The target is a bacterial cytidine deaminase, an enzyme that converts cytidine to uridine. Its sequence, which may cover just one domain, is: MLEAARAALENAYSPYSSIRVAAAVLTGSGQIYAGCNIENSSYSLTICAERSCLFHALVHGEREFKAMAIITDSEQVTSPCGACRQVLAEFAPQMPIIFANPQGERLFSVDQLLPAQFTLQK

The binder is a nanobody, numbered straight along its chain rather than by an antibody scheme, and it starts as: QVQLQESGGGLVQAGGSLRLSCAGSGRTSGISIMAWFRQAPGKEREFVSSIDIGDDDTVYRDSVKGRFTIARDNAANAVYLQMNSLKPEDTAVYYCAAAVKYEPENYWGQGTQVTVSS

Modelled complex:
Amino acid sequence: MLEAARAALENAYSPYSSIRVAAAVLTGSGQIYAGCNIENSSYSLTICAERSCLFHALVHGEREFKAMAIITDSEQVTSPCGACRQVLAEFAPQMPIIFANPQGERLFSVDQLLPAQFTLQK
Amino acid sequence: QVQLQESGGGLVQAGGSLRLSCAGSGRTSGISIMAWFRQAPGKEREFVSSIDIGDDDTVYRDSVKGRFTIARDNAANAVYLQMNSLKPEDTAVYYCAAAVKYEPENYWGQGTQVTVSS
Repeated sequence: MLEAARAALENAYSPYSSIRVAAAVLTGSGQIYAGCNIENSSYSLTICAERSCLFHALVHGEREFKAMAIITDSEQVTSPCGACRQVLAEFAPQMPIIFANPQGERLFSVDQLLPAQFTLQK
Repeated sequence: QVQLQESGGGLVQAGGSLRLSCAGSGRTSGISIMAWFRQAPGKEREFVSSIDIGDDDTVYRDSVKGRFTIARDNAANAVYLQMNSLKPEDTAVYYCAAAVKYEPENYWGQGTQVTVSS
């Protein structure tokens, strides 16, 4: 899955930040789906690598997620953004995330990154 | 606070086996994932394997899949890495890591040296 994320990194569209991020998710069925960040000049329309990756898998009917690899070529990016944490927590709250930047690889779990997750209760 | 202590490293000939152990102490009840990382001389630290503490689901780096097995001992609050069919390229310092629910930083052990000679 790191290799799939590395390949997708070349397709990142980041003219505004110059930061490229890609992700790949390993699903319960054994399939790997990749995504990358796609920036927009209207900032609210930007899609992060983690979301594009997860949505790619979801459109194919996947609902179980074992792990996600996230790769960036920026030393300044060290963890997923807050919006992506909320989206990941919706579908895979305990999934391990392997995060790679030029300084090396590190581990997160989704529930490590989002304490007091927003939920709807009745 | 969690403290992690690795053990079981050493020198072994290619094709041999080693078992690494990682013992956790302190406030271990919040650990969600235990993992092994390694760092070879002159290289960046890389992921090796992880185990989910809740359901024992495991993840392996492709280069070690089929040769390494991660498992935990529920009674001992410990994780071990069984390393079989060792190769010289597996030579590294191996680190145990723990991800704790709702804590942004992981906990790391001091590392144990594994050296595989040809």

The site centers on the target's strand from G104 to S109, with K66, A67, P96 and I98 on neighboring strands and D111 and Q112 in a short helix. The nanobody meets it with framework residues and all three CDR loops. Every structure and outcome here comes from computation, not measurement. Each design is compared with the reference, the best design so far, which is initially the starting sequence.

The first design changes Y to L at position 102, in CDR3. The tyrosine rests against the target's P115 and makes a backbone-to-backbone hydrogen bond with D111. If leucine is engineered in here, the target is predicted to find the binder an essentially unchanged partner. Both contacts survive, suggesting that neither needs the aromatic ring. The reference stays.

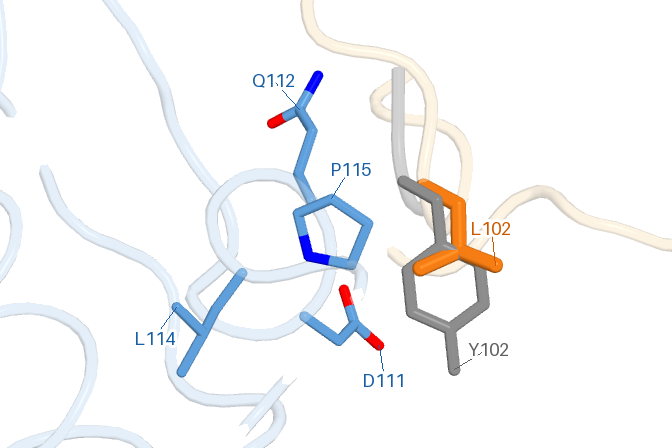
Y to L at position 102 near the target's D111 and P115, with the old side chain gray, the new one orange and target residues blue. These views use one predicted model apiece and draw its polar contacts as dashes; only those that persist from model to model count as bonds in the text.

Next come I to D at position 33 and Y to H at position 102. In CDR1, I33 lies against the target's P96 and S109, while Y102 meets D111 and P115. According to the prediction, the pair makes the binder far worse at holding the target. The complex cannot be modelled reliably. Burying a charge against proline is a plausible cause, though the histidine may contribute.

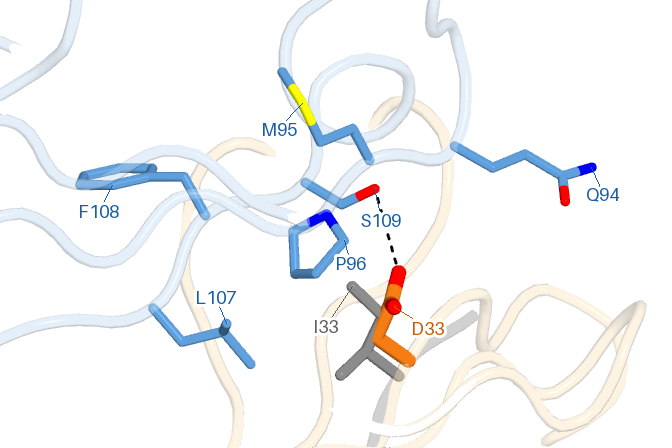
I to D at position 33, near the target's P96, L107 and S109.

Y to M at position 102 again replaces the tyrosine beside the target's D111 and P115. This substitution barely moves predicted binding. Methionine keeps the P115 contact but not the backbone hydrogen bond, so a nonpolar side chain may be enough here.

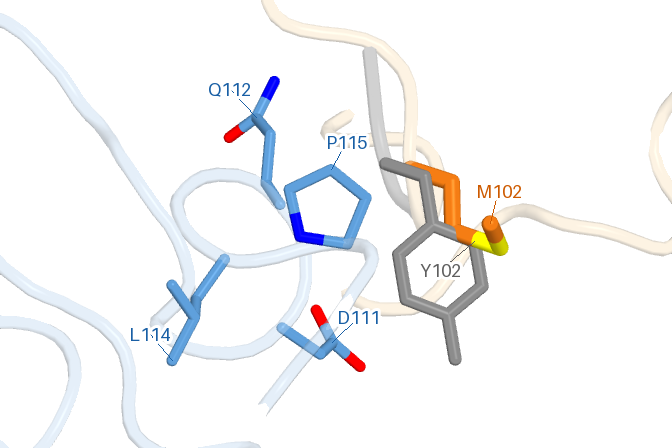
Y to M at position 102, near the target's D111 and P115.

The following design pairs Y to E at position 102 with N to G at position 106. Besides the tyrosine's contacts, this puts in play N106's hydrogen bonds to the target's Q112 and L107 backbone. With both engineered in, the target is expected to find a looser partner. E102 only grazes the target's D111 and Q112, and G106 only grazes Q112. The binder's S32 gains a hydrogen bond to D111 and its A99 settles against L107, apparently too little to offset the losses. Either substitution could be responsible.

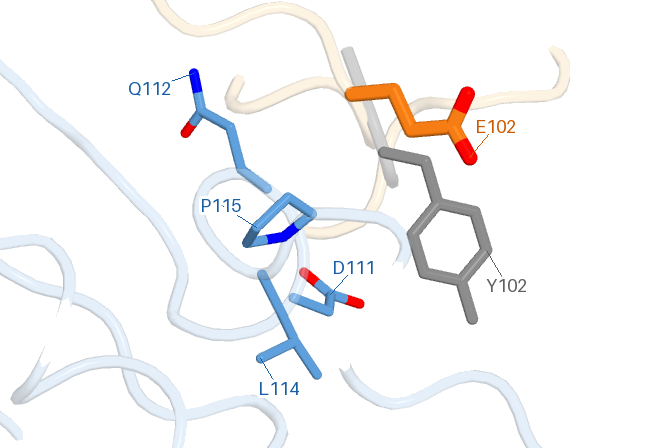
Y to E at position 102, near the target's D111, Q112 and P115.

I to D at position 33 now comes with Y to S at position 102, replacing the residues that cover the target's P96, S109 and P115. The prediction is a binder far worse at holding the target, and no trustworthy arrangement emerges. Both designs with D33 fare this way, which casts suspicion on the aspartate, although it is never tested alone.

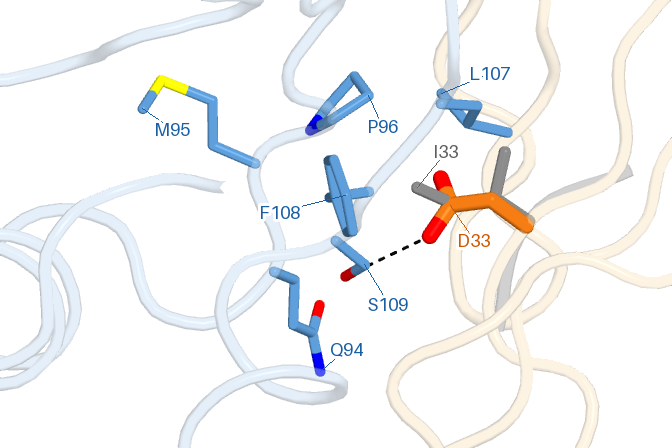
I to D at position 33, with the target's Q94, P96 and S109 nearby.

S to D at position 50 alters a CDR2 serine that just brushes the target's P96. This substitution severely impairs predicted binding, leaving the nanobody without a dependable placement. Aspartate probably has to shed water beside the nonpolar P96 and L107, with no positive partner to compensate.

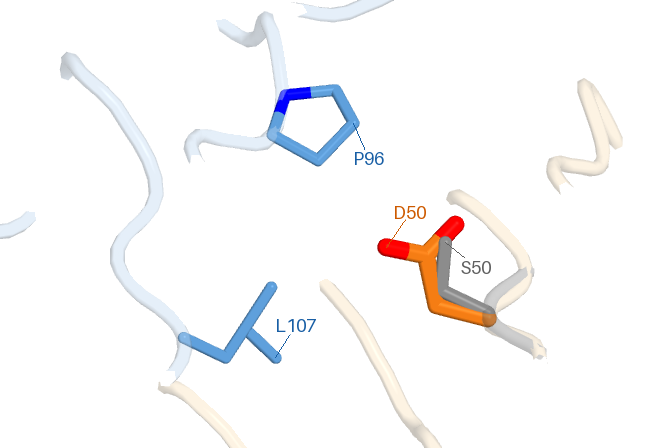
S to D at position 50, laid onto the earlier design's pose, near the target's P96 and L107.

A to Y at position 99 enlarges a CDR3 residue in light contact with the target's L107, S109 and Q112. If it is built in, the target is predicted to find a looser partner. The tyrosine presses on L107, as the binder's F47 now does too. However, the binder loses hydrogen bonds from S32 to S109 and from N106 to the L107 backbone, along with F37's contact with E105. The ring seems too bulky to fit without shifting its neighbors.

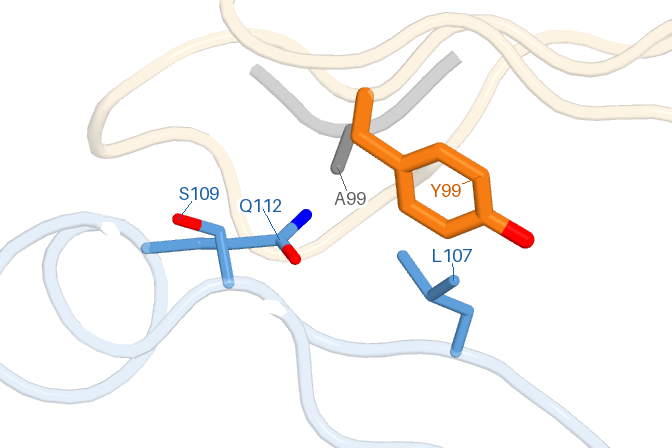
A to Y at position 99, near the target's L107, S109 and Q112.

S to T at position 32 adds a methyl group to the CDR1 serine that hydrogen bonds with the target's S109. According to the prediction, the binder is about as good as before at holding the target. Threonine only skims S109, so that bond appears dispensable. The starting sequence remains the reference.

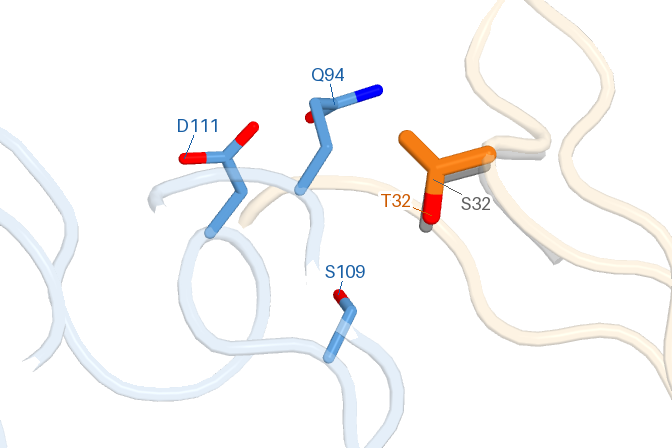
S to T at position 32, near the target's Q94, S109 and D111.

D to N at position 55 removes a negative charge from a CDR2 residue with no lasting target contact. The substitution improves predicted binding, and this design becomes the reference. Asparagine makes no lasting contact either, and the binder's D57 loses its salt bridge to the target's K66, so the contacts do not explain the gain. Less crowding of charge in this acidic loop is one possibility.

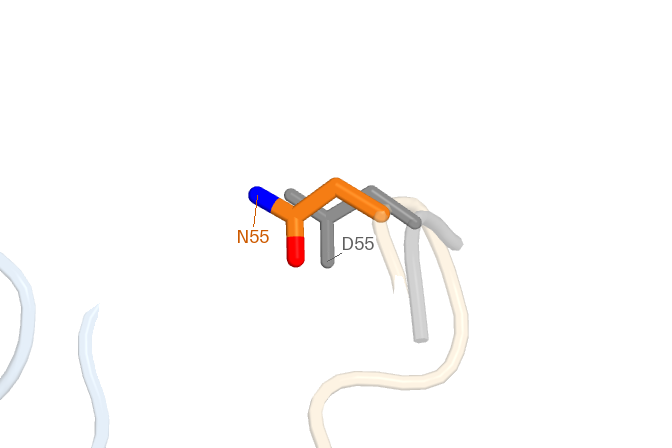
D to N at position 55, with no target residue close enough to be drawn.

D to E at position 52 lengthens a CDR2 side chain that hardly reaches the target's Q94. With glutamate engineered in, the target is expected to find much the same partner. E52 does lie against Q94, but keeping the charge may cancel the benefit of closer contact. The substitution is not carried forward.

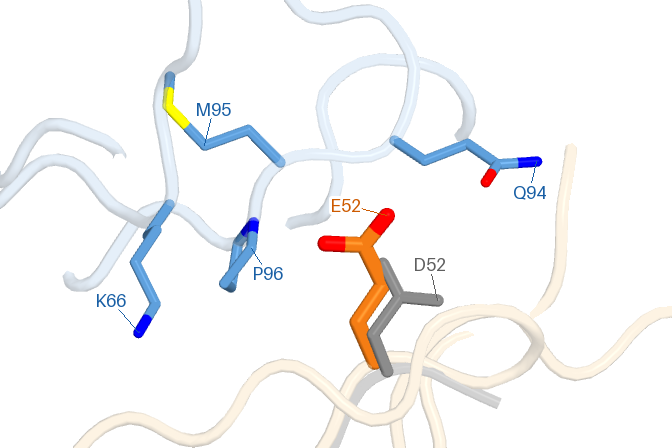
D to E at position 52, near the target's K66, Q94 and P96.

A to V at position 99 revisits the alanine that lightly touches the target's L107, S109 and Q112. The prediction has the binder holding the target better, and valine joins N55 in the reference. V99 fits against L107 and Q112, probably filling space that alanine leaves empty and tyrosine overfills. The gain comes even though the binder's S32 loses its bond to S109, its K101 leaves D111, and its E46 approaches the like-charged E105.

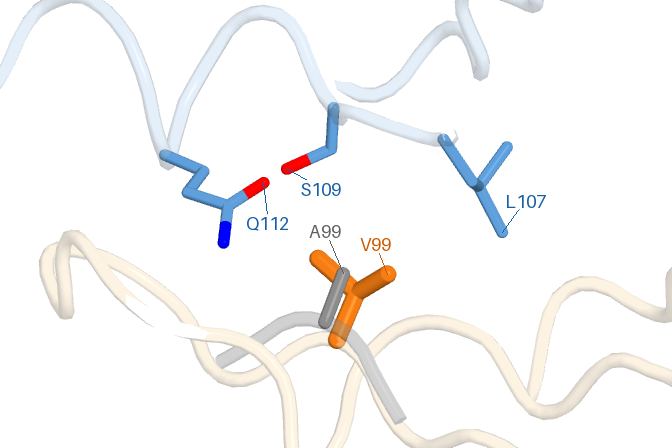
A to V at position 99, beside the target's L107, S109 and Q112.

The next design makes two CDR1 substitutions, S to Y at position 32 and I to R at position 33. S32 by now only grazes the target's S109, while I33 rests on P96 and S109. Together they sharply impair predicted binding. Y32 lies against S109 and hydrogen bonds to it, while R33 retains only P96. A charge in isoleucine's place may again be costly, but the bulky tyrosine could share the blame.

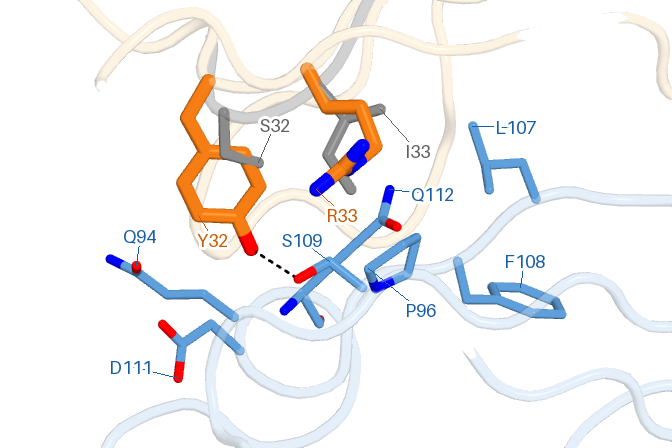
S to Y at position 32 and I to R at position 33, near the target's P96 and S109.

D to I at position 52 and D to T at position 57 replace CDR2 aspartates in marginal contact with the target's Q94 and K66, respectively. If both are engineered in, the target is predicted to find a tighter partner, and both enter the reference. I52 nestles against Q94 and P96, and T57 against K66. Uncharged, branched side chains probably suit the proline ring and lysine's hydrocarbon stem, though the two effects cannot be separated.

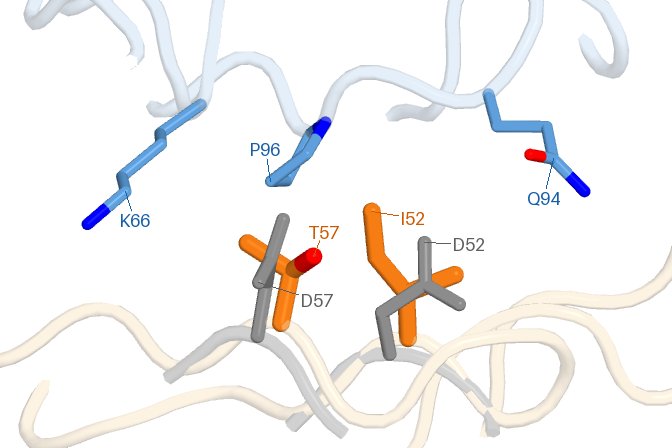
D to I at position 52 and D to T at position 57, near the target's K66, Q94 and P96.

I to V at position 33 is combined with S to E at position 50. I33 spans the target's P96 and S109, and S50 just brushes P96. According to the prediction, this binder is far worse at holding the target. Both new residues touch P96, but position 33 loses S109, the binder's I52 loses Q94, and its R61 nears the target's like-charged R6. An acid at 50 is the likely culprit, given the aspartate result, though the shorter valine may also matter.

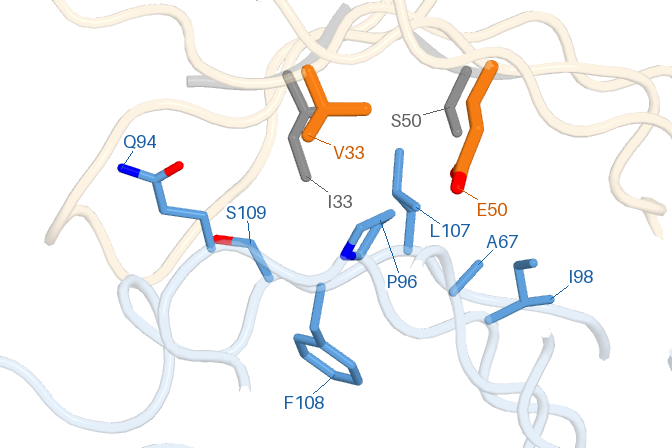
I to V at position 33 and S to E at position 50, near the target's P96, L107 and S109.

A to W at position 35 puts the largest side chain where alanine scarcely meets the target's L107. It greatly impairs predicted binding. Tryptophan reaches P96, I98 and L107, and the binder's N106 and W108 also lean on L107. Yet the binder's F37 loses the target's E105 and R106, and its R45 loses the backbone hydrogen bond to E105. The ring seems to wedge the framework away from the strand.

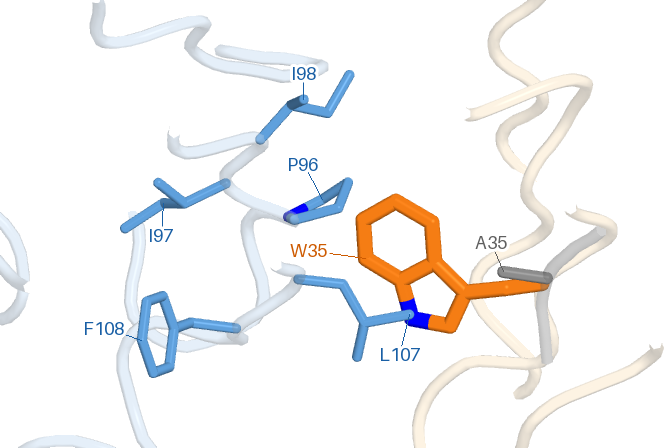
A to W at position 35, near the target's P96, I98 and L107.

Another design couples T to D at position 57 with N to D at position 106. T57 rests on the target's K66, and N106 hydrogen bonds to Q112 and the L107 backbone. With these built in, the target is expected to find a far looser partner. D57 makes no lasting contact, and D106 trades its hydrogen bonds for a salt bridge with the target's R106, while the binder's I33 gains L107. Aspartate cannot donate hydrogen bonds as asparagine does, which may matter alongside the lost K66 contact.

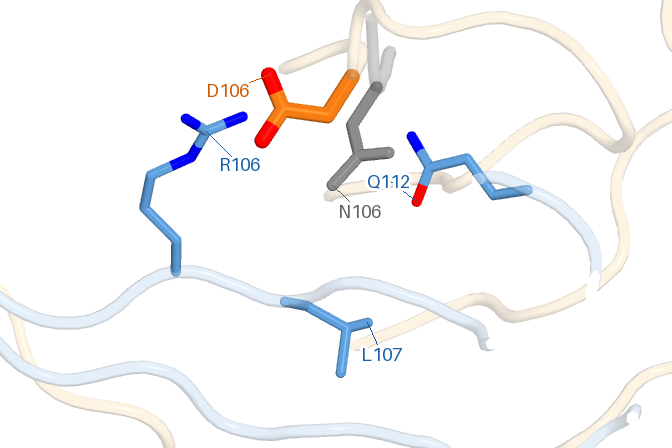
N to D at position 106, near the target's R106, L107 and Q112.

N to Y at position 106 replaces, on its own, the asparagine bonded to the target's Q112 and L107 backbone. The prediction makes the binder far worse at holding the target. Tyrosine lies against the target's R106 and forms neither bond, suggesting that the small amide is hard to replace.

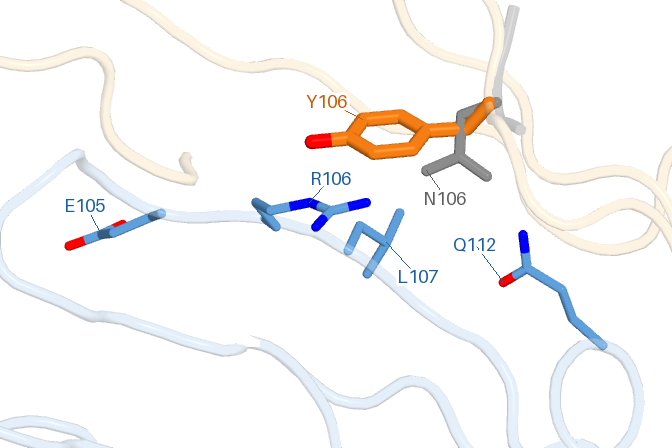
N to Y at position 106, near the target's E105, R106, L107 and Q112.

The best design overall carries D to I at position 52, D to N at 55, D to T at 57 and A to V at 99. It is predicted to bind far better than the start, with moderate confidence in the modelled interface. Its sequence is: QVQLQESGGGLVQAGGSLRLSCAGSGRTSGISIMAWFRQAPGKEREFVSSIIIGNDTTVYRDSVKGRFTIARDNAANAVYLQMNSLKPEDTAVYYCAAVVKYEPENYWGQGTQVTVSS

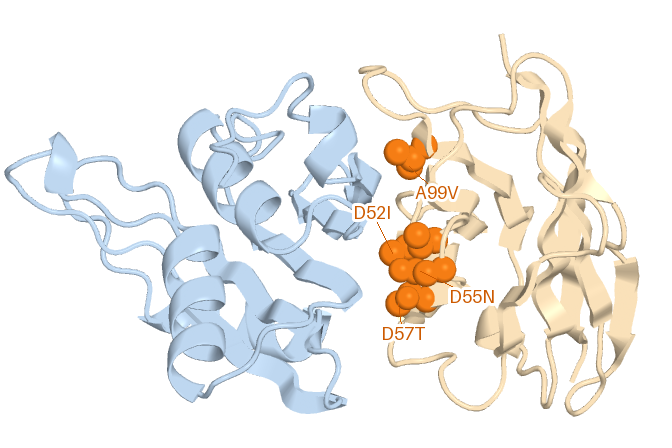
The final complex, with the target pale blue, the binder pale orange and the side chains that differ from the start as orange spheres.

The predictions favor a binder that stays close to the target's E105 to S109 stretch. In the framework, never varied here, F37 lies along that strand, R45 and F47 hydrogen bond to E105 through backbone atoms, and R61 forms a salt bridge with it. In the loops, they favor keeping isoleucine at 33 over the target's P96 and asparagine at 106 for L107 and Q112, with a modest nonpolar residue such as valine at 99. CDR2 fares best with uncharged residues at 52, 55 and 57. Position 102 accepts tyrosine, leucine or methionine against P115, and 32 takes serine or threonine. The changes to avoid are charges at 33 or 50, beside the target's P96, and large rings at 35, 99 or 106, which add contacts at the expense of hydrogen bonds to the strand.